Nanobody mutations against a betaproteobacterial IPT/TIG domain protein

The surface covered by this nanobody was a mostly nonpolar stretch of beta strands, together with a neighboring loop, on an IPT/TIG domain-containing protein from Betaproteobacteria. All structures and binding effects described here came from prediction, and none was measured.

Target sequence: MNFLKLRRVVWATLFVCGTAMAAPHASVPSVATVGRPVAVTGGGFNPGALISVRVTGPGDTVSMAAVVVAADGSLTHTLVVAQDGAHRVQLLLADGSAATPELLFQATR

Starting nanobody: EVQLVESGGGLVQAGGSLRLSCVASGITIENLLMAWYRQPPGNERDWVATILLGVTAAADSVKGRFTVSRDNAKNTLYLQMNSLEPEDTATYYCWDVTNDIWGQGTLVTVSS

Computed backbone of the complex, before any changes:
Amino acid sequence: MNFLKLRRVVWATLFVCGTAMAAPHASVPSVATVGRPVAVTGGGFNPGALISVRVTGPGDTVSMAAVVVAADGSLTHTLVVAQDGAHRVQLLLADGSAATPELLFQATR
Amino acid sequence: EVQLVESGGGLVQAGGSLRLSCVASGITIENLLMAWYRQPPGNERDWVATILLGVTAAADSVKGRFTVSRDNAKNTLYLQMNSLEPEDTATYYCWDVTNDIWGQGTLVTVSS
């Protein structure tokens, strides 16, 4: 099992001073209502990049959406789920690697 | 059983063109995140291009020369490679990123 080994990082001595970029980050409300909009928001992404949003819900249902990062490095994506229960949201970079940690929310009636 | 089978690789002269195919069986790829990767001899796999629905992205090294596309009726992913260079020599892999399934690869050799 080596799905995270898409690229070896050759660590060169990093001489970046004073220009640290924030790591990509995202959030979603931990509780959502079935049939109502839920916002996934984030920042620290490369402007103009393709981000794929994979939502895994009850019964291993999977849906995919494509989002293009805004010029300020932010992203917003609206979800509407049809099932109550646990949902997992994974944001993926264009190369298929995880952009952020997985997000979790519970959908209720 | 889910399978991805690449084809279309071979020997081509620099400046030439080649189209790779990845035929999927056991799954429908229309709504999946699909990618092409390549592994040059003696090196790690490198990302080439990605398609999700109608949106595509490509690595800077191939942008403008390689185009990923999909034929949903044939359940087939394509990679059109133009203006090939010797540095494009690699085994090319199709990857269903959504379900983490790889094809076996097809070898492309670009001669100068």
């Amino acid at each position: 099992m080596n799905f995270l080994k898409l690229r070896r990082v050759v660590w060169a001595t990093l001489f970046v001073c004073g220009t640290a970029m924030a790591a990509p980050h995202a959030s979603v409300p931990s509780v959502a209502t079935v049939g109502r909009p839920v916002a996934v928001t984030g920042g620290g992404f490369n402007p103009g990049a393709l981000i794929s949003v994979r939502v895994t819900g009850p019964g291993d249902t999977v849906s995919m959406a494509a989002v293009v990062v805004a010029a300020d490095g932010s992203l917003t994506h609206t979800l509407v789920v049809a099932q109550d229960g646990a949902h997992r949201v994974q944001l993926l970079l264009a190369d298929g690697s995880a952009a952020t940690p997985e997000l979790l929310f519970q959908a209720t009636r | 059983e889910v399978q991805l089978v690449e084809s279309g690789g071979g020997l081509v002269q620099a400046g030439g063109s080649l189209r790779l195919s990845c035929v999927a069986s056991g799954i429908t790829i229309e709504n999946l995140l699909m990618a092409w990767y390549r592994q040059p001899p003696g090196n790690e796999r490198d990302w080439v291009a990605t398609i999700l629905l109608g949106v595509t992205a490509a690595a800077d090294s191939v942008k403008g020369r390689f185009t990923v596309s999909r034929d949903n009726a044939k359940n087939t992913l394509y990679l059109q490679m133009n203006s090939l260079e010797p540095e494009d020599t690699a085994t090319y892999y199709c990857w269903d990123v959504t379900n983490d399934i790889w094809g076996q690869g097809t070898l492309v050799t670009v001669s100068s």

Numbering ran sequentially along each chain, without an antibody numbering scheme. In the starting model, the binder's Leu33 (CDR1) and Leu52 (CDR2) both rested on the target's Ser52 and Met64, while its Val55 and Ala57 covered target Leu50. Framework residues Tyr37 and Trp47, along with Thr50 in CDR2, met the target loop at Ala94 and Asp95. From CDR3, Trp95 and Val97 lay against target Gly96, and Thr98 reached target Arg54 and Met64. Each mutant was made from, and compared with, the best design so far, which I call the baseline.

The first mutant combined p.Leu33Ile in CDR1 with p.Asp100Lys in CDR3, and predicted affinity decreased sharply. Leu33 had sat against the target's Ser52, Met64 and Leu92, whereas Asp100 had no consistent partner. The mutant could not be placed reliably on the target. Isoleucine branches closer to the backbone than leucine and may have fitted poorly, but the charge reversal could also have contributed.

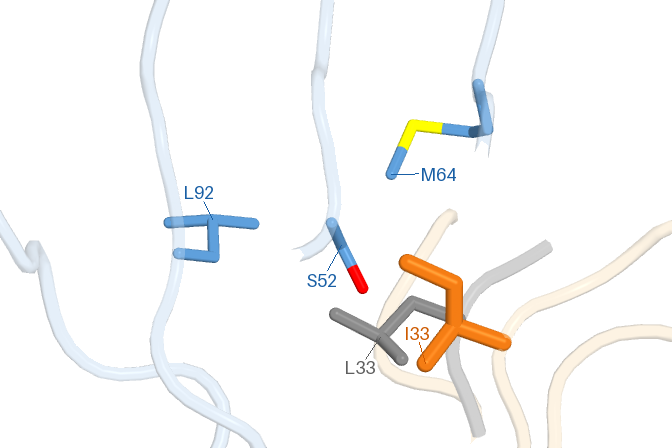
Binder p.Leu33Ile beside target Ser52, Met64 and Leu92, with the old side chain in gray, the new one in orange and target residues in blue. Here and below, any dashes link polar atoms that lie close in one sampled model; a bond that most other predictions lack is treated as absent in the text.

With p.Leu33Tyr and the CDR3 mutation p.Val97Tyr, the nanobody was expected to be a much weaker binder. No dependable complex emerged. Two aromatic rings had replaced smaller aliphatic groups, one over target Met64 and Leu92 and the other against target Gly96, so crowding at either site was plausible.

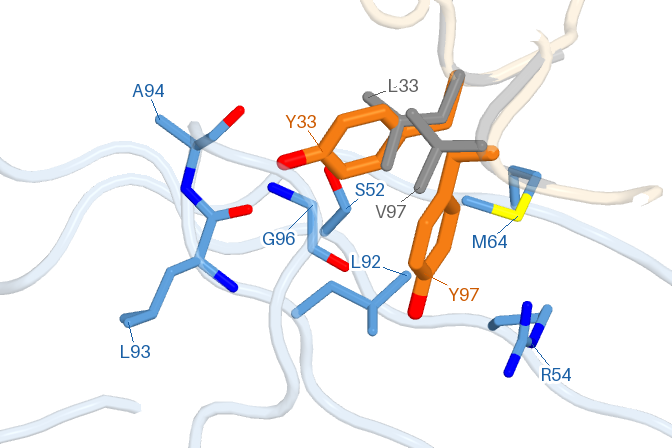
Binder p.Leu33Tyr and p.Val97Tyr, laid onto the baseline pose, near target Ser52, Met64, Leu92 and Gly96.

The CDR3 mutation p.Trp95Met scored below the baseline. Tryptophan had lain against target Gly96, and methionine kept no stable contact. Glycine leaves the backbone exposed, which probably suited a broad, flat ring better than a thin, flexible chain.

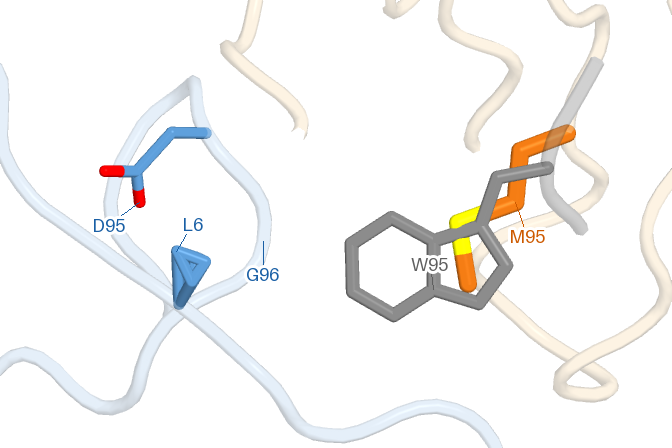
Binder p.Trp95Met near target Asp95 and Gly96.

Pairing p.Leu52Ser in CDR2 with p.Thr98Ser in CDR3 lowered predicted affinity greatly. Leu52 had spanned the target's Ser52, Met64 and Ala66, while Thr98 had touched Met64 and hydrogen bonded through its backbone to Arg54. The mutant's binding position was uncertain. Both mutations removed nonpolar surface around target Met64, a likely cost that could not be divided between them.

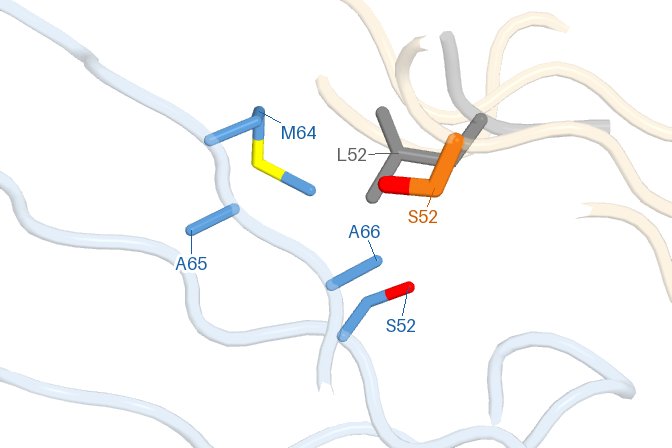
Binder p.Leu52Ser beside target Ser52, Met64, Ala65 and Ala66.

Next came p.Leu33Val with p.Asp100Ala, which scored far below the baseline and gave no trustworthy pose. Valine may have been too short to reach across target Ser52, Met64 and Leu92 as leucine had. Asp100 had also changed, though, and a residue without target contacts can still help shape its loop.

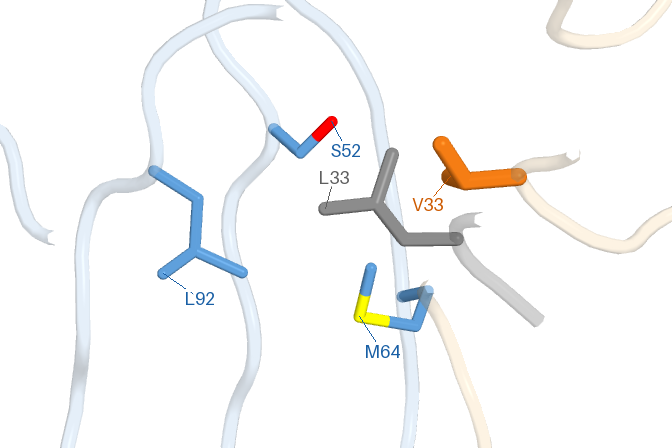
Binder p.Leu33Val beside target Ser52, Met64 and Leu92.

On its own, p.Leu33Trp caused a large decrease in predicted affinity. Leucine's packing on target Ser52, Met64 and Leu92 gave way to a complex that could not be modelled with confidence. Here position 33 alone was responsible, and since tryptophan is also hydrophobic, its bulk and rigid shape were the likely problem.

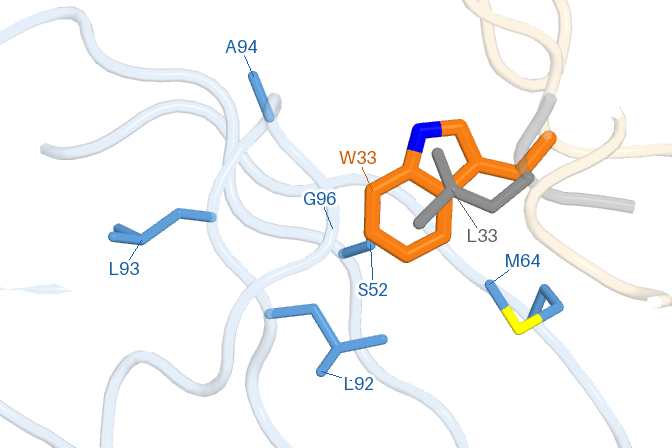
Binder p.Leu33Trp among target Ser52, Met64, Leu92, Ala94 and Gly96.

The p.Val97Thr mutant was expected to bind more weakly. Valine had rested on target Gly96, but threonine only grazed target Arg54, and the binder's neighboring Thr98 came away from Met64. The two side chains are similar in shape, so exchanging a methyl for a hydroxyl apparently unsettled this part of CDR3.

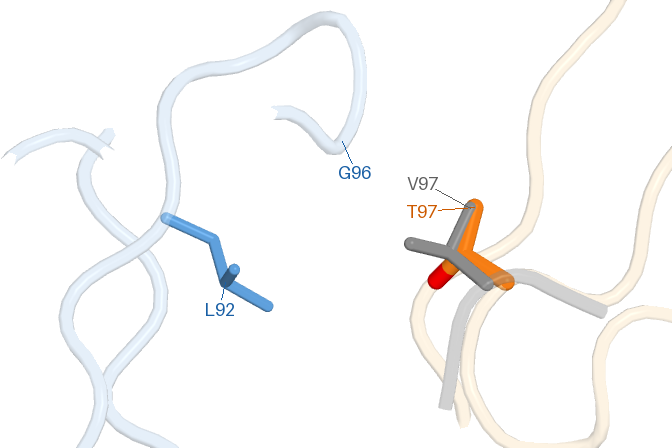
Binder p.Val97Thr near target Leu92 and Gly96.

For p.Leu53Glu in CDR2, predicted affinity increased. Leucine had merely brushed target Met64, whereas glutamate packed against target Ala66 and hydrogen bonded to its backbone. A strand's exposed backbone can offer polar partners even where its side chains are nonpolar, and glutamate seemed to have the reach to use one. This mutant became the baseline.

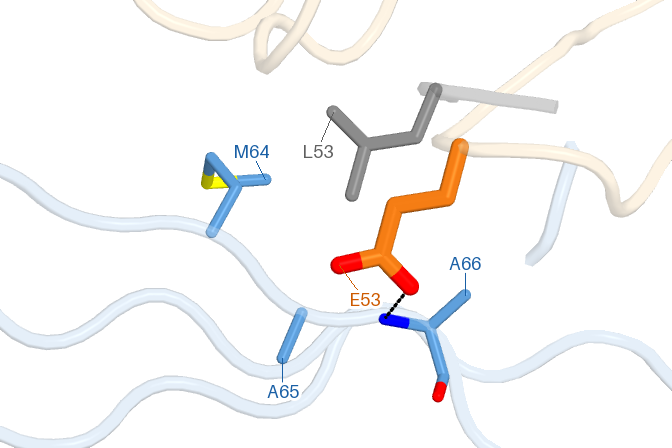
Binder p.Leu53Glu beside target Met64, Ala65 and Ala66.

Two CDR2 mutations, p.Thr50Tyr and p.Leu52His, together scored far below that baseline. Thr50 had hydrogen bonded to the backbone of target Ala94, and Leu52 now covered target Ala65 as well as Ser52, Met64 and Ala66. No reliable arrangement was found for the mutant. Tyrosine may have been too large for threonine's place, or histidine too polar for leucine's.

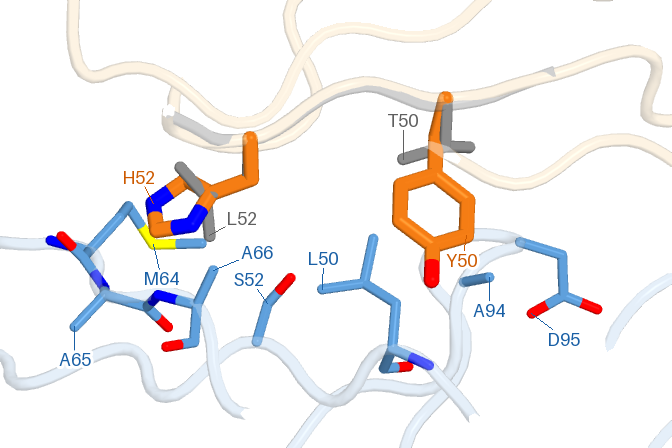
Binder p.Thr50Tyr and p.Leu52His, laid onto the baseline pose, near target Ser52, Met64, Ala66 and Ala94.

At the same positions, p.Thr50Val with p.Leu52Trp was also expected to be a much weaker binder. Its placement was again unresolved. Valine lacked the hydroxyl for bonding to target Ala94, and tryptophan put a far larger group over target Met64 and Ala66. Either could have accounted for the loss.

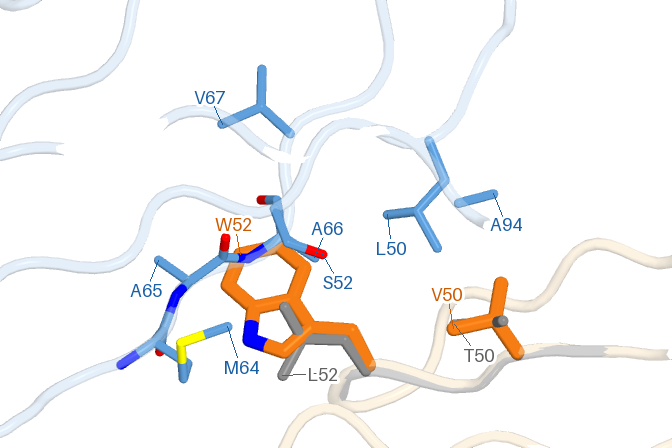
Binder p.Leu52Trp and p.Thr50Val, laid onto the baseline pose, near target Ser52, Met64, Ala66 and Ala94.

With p.Ala57Val in CDR2, predicted affinity fell steeply. Valine kept alanine's contact with target Leu50 and added Ala94, and the binder's Val97 gained contact with target Gly96. However, Glu53 lost its hydrogen bond to target Ala66. The larger side chain may have nudged CDR2 out of position, although the contacts alone hardly explained so large a drop.

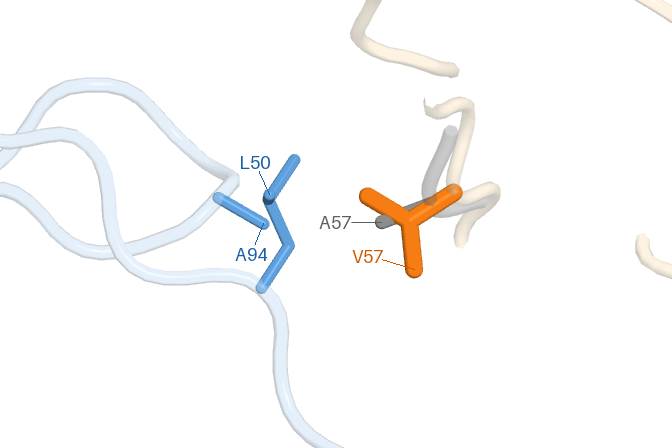
Binder p.Ala57Val beside target Leu50 and Ala94.

The combination of p.Leu33Met and p.Glu53Tyr scored above the baseline. Leu33 had been touching only target Ser52 and Met64 in that model, and methionine extended to Leu92 and Ala94 too, plausibly because an unbranched chain can bend to fit. Tyr53 hydrogen bonded to the backbone of target Met64, replacing glutamate's bond to Ala66. The binder's Trp95 regained target Gly96, while its Leu52 left Ala65. Neither mutation could be credited separately, and both were carried forward.

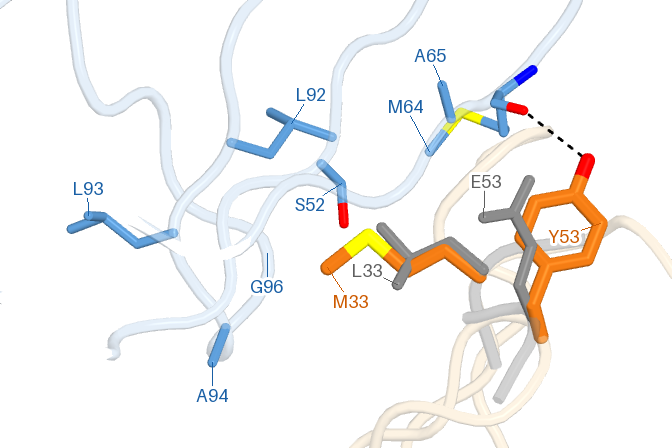
Binder p.Leu33Met and p.Glu53Tyr near target Ser52, Met64, Ala65, Leu92 and Ala94.

Predicted affinity was essentially unchanged by p.Thr98Asn. Asparagine lay against target Met64 just as threonine had, suggesting that either modest polar side chain would serve. Elsewhere, Ala57 picked up target Leu50 and Met33 let go of target Leu92. The baseline kept Thr98.

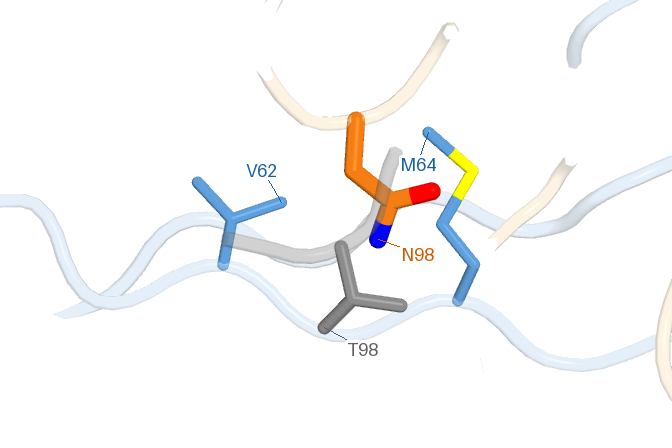
Binder p.Thr98Asn near target Val62 and Met64.

A mutant carrying p.Asn31Gly in CDR1 and p.Leu52Phe scored far below the baseline. Asn31 had only skimmed target Met64, and glycine made no lasting contact. Phe52 kept leucine's partners and added target Ala65, but Met33 lost target Leu92, and the hydrogen bonds from Trp47 to target Ala94 and from Tyr53 to target Met64 disappeared. The ring may have displaced its neighbors, or glycine may have loosened CDR1.

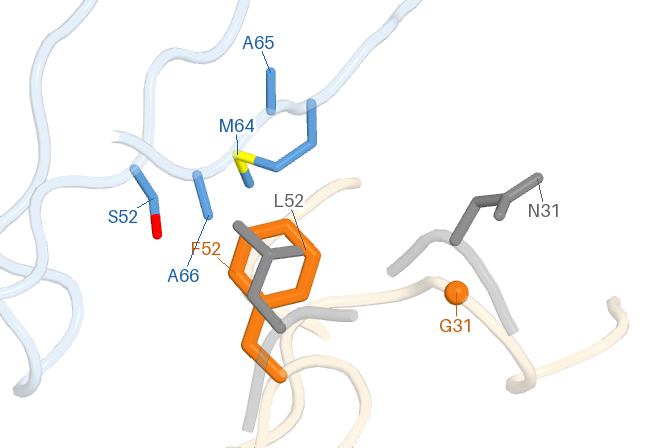
Binder p.Leu52Phe and p.Asn31Gly near target Ser52, Met64, Ala65 and Ala66.

The p.Tyr53Phe mutant was expected to be a stronger binder. Removing the hydroxyl gave up the hydrogen bond to target Met64, but the ring now packed against Met64 and Ala65, and the binder's Ala57 gained target Leu50. A hydrogen bond has to repay the cost of shedding water, and nonpolar packing was apparently worth more than tyrosine's bond. Phe53 entered the baseline.

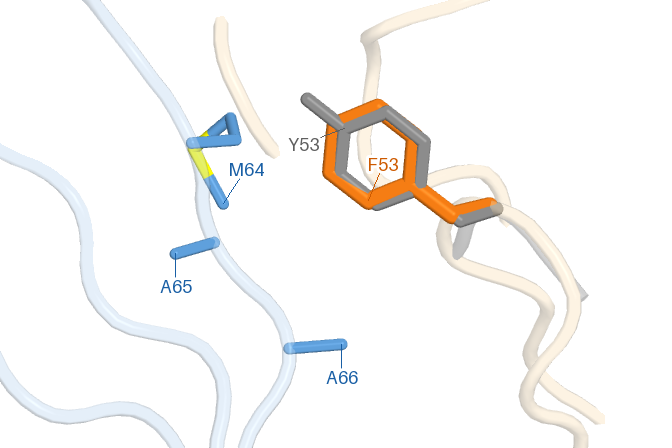
Binder p.Tyr53Phe beside target Met64, Ala65 and Ala66.

Combining p.Leu52Gly with p.Ala57Ser brought a large fall in predicted affinity. Gly52 held none of leucine's contacts, Ser57 traded target Leu50 for a faint touch on Ala94, and the nanobody shifted on the target. Although Phe53 gained target Ala66, Met33 lost target Ser52 and Leu92, and Trp47 lost its hydrogen bond to Ala94. Stripping nonpolar surface from CDR2 probably removed support for the original pose, with each mutation's share unknown.

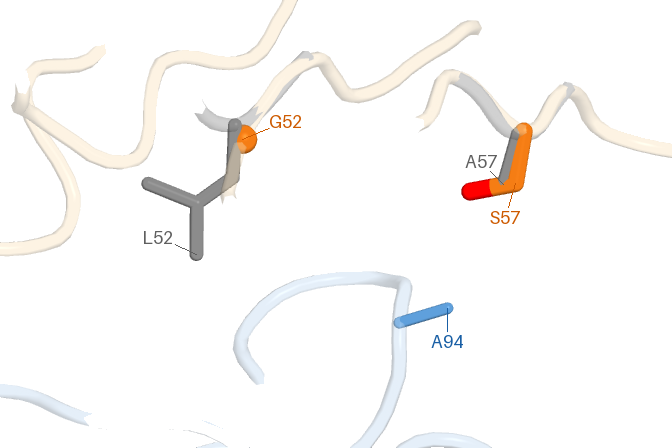
Binder p.Leu52Gly and p.Ala57Ser near target Ala94, with the baseline binder laid onto the new pose.

When p.Phe53Val was introduced, the mutant scored below the baseline. Valine had no steady partner where phenylalanine had covered target Met64 and Ala65. The binder's Val55 gained target Val68, but Thr98 lost its backbone hydrogen bond to target Arg54. Given the earlier results with leucine and glutamate, reaching the strand seemed to matter more here than simply being hydrophobic.

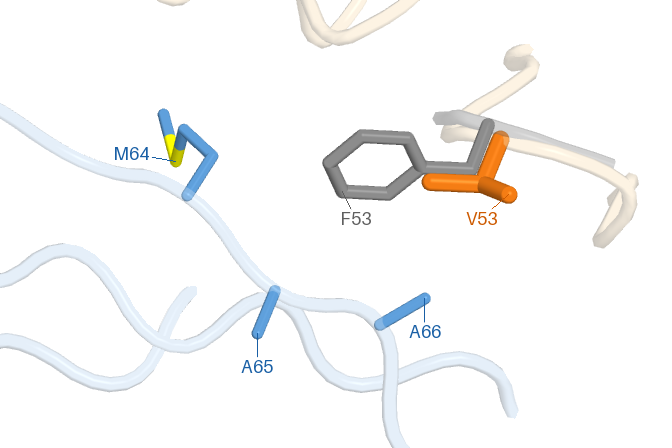
Binder p.Phe53Val beside target Met64, Ala65 and Ala66.

The p.Val97Asp mutant was expected to be a far weaker binder. Valine had lightly touched target Arg54, Leu92 and Gly96, and aspartate formed a salt bridge with Arg54. Meanwhile Met33 lost target Leu92 and Phe53 lost target Met64, though Val55 gained Val68. The ion pair presumably failed to offset the disturbed packing and the cost of a charge beside nonpolar surface, in keeping with the result for threonine at this position.

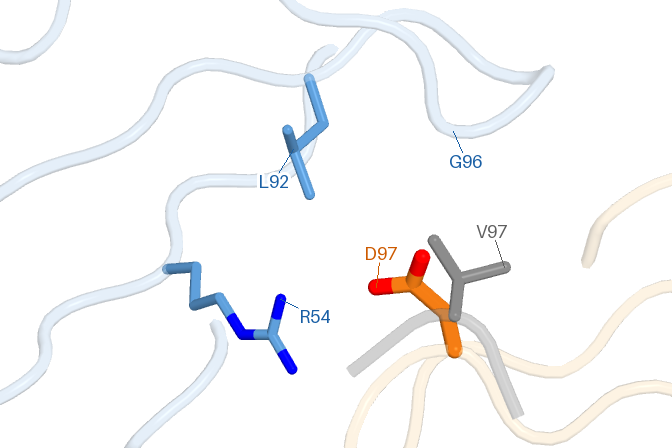
Binder p.Val97Asp near target Arg54, Leu92 and Gly96.

The best design overall differed from the start by p.Leu33Met and p.Leu53Phe, the latter reached by way of glutamate and tyrosine. Its predicted affinity was far higher than that of the starting nanobody, and its interface was modelled with confidence.

Final nanobody: EVQLVESGGGLVQAGGSLRLSCVASGITIENLMMAWYRQPPGNERDWVATILFGVTAAADSVKGRFTVSRDNAKNTLYLQMNSLEPEDTATYYCWDVTNDIWGQGTLVTVSS

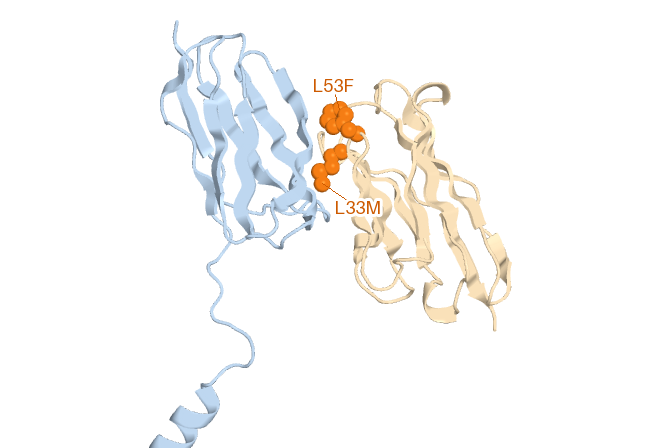
The whole final complex, with the target in pale blue, the binder in pale orange and the side chains that differ from the start as orange spheres.

For this target, the predictions favored close nonpolar packing around its Met64. That meant a flexible aliphatic side chain at binder position 33, with methionine in the best design, leucine at 52, and a side chain able to reach the strand at 53, where phenylalanine did best. The support for Met33 and Leu52 came from paired mutations, so it was less direct. Binder Val55 and a small Ala57 covered target Leu50. Along the target's Ala94 to Gly96 loop, the favored design kept backbone-directed hydrogen bonds from binder Tyr37, Trp47 and Thr50, a broad ring at 95 and nonpolar valine at 97. Position 98 accepted threonine or asparagine.

The predictions argued against tryptophan at 33, valine at 53 or 57, methionine at 95, and a hydroxyl or negative charge at 97. Tyrosine or beta-branched residues at 33, and every replacement tried at 50 or 52, also fared badly, though always alongside another mutation. An added contact, even a salt bridge, was not favored when it came at the expense of neighboring interactions.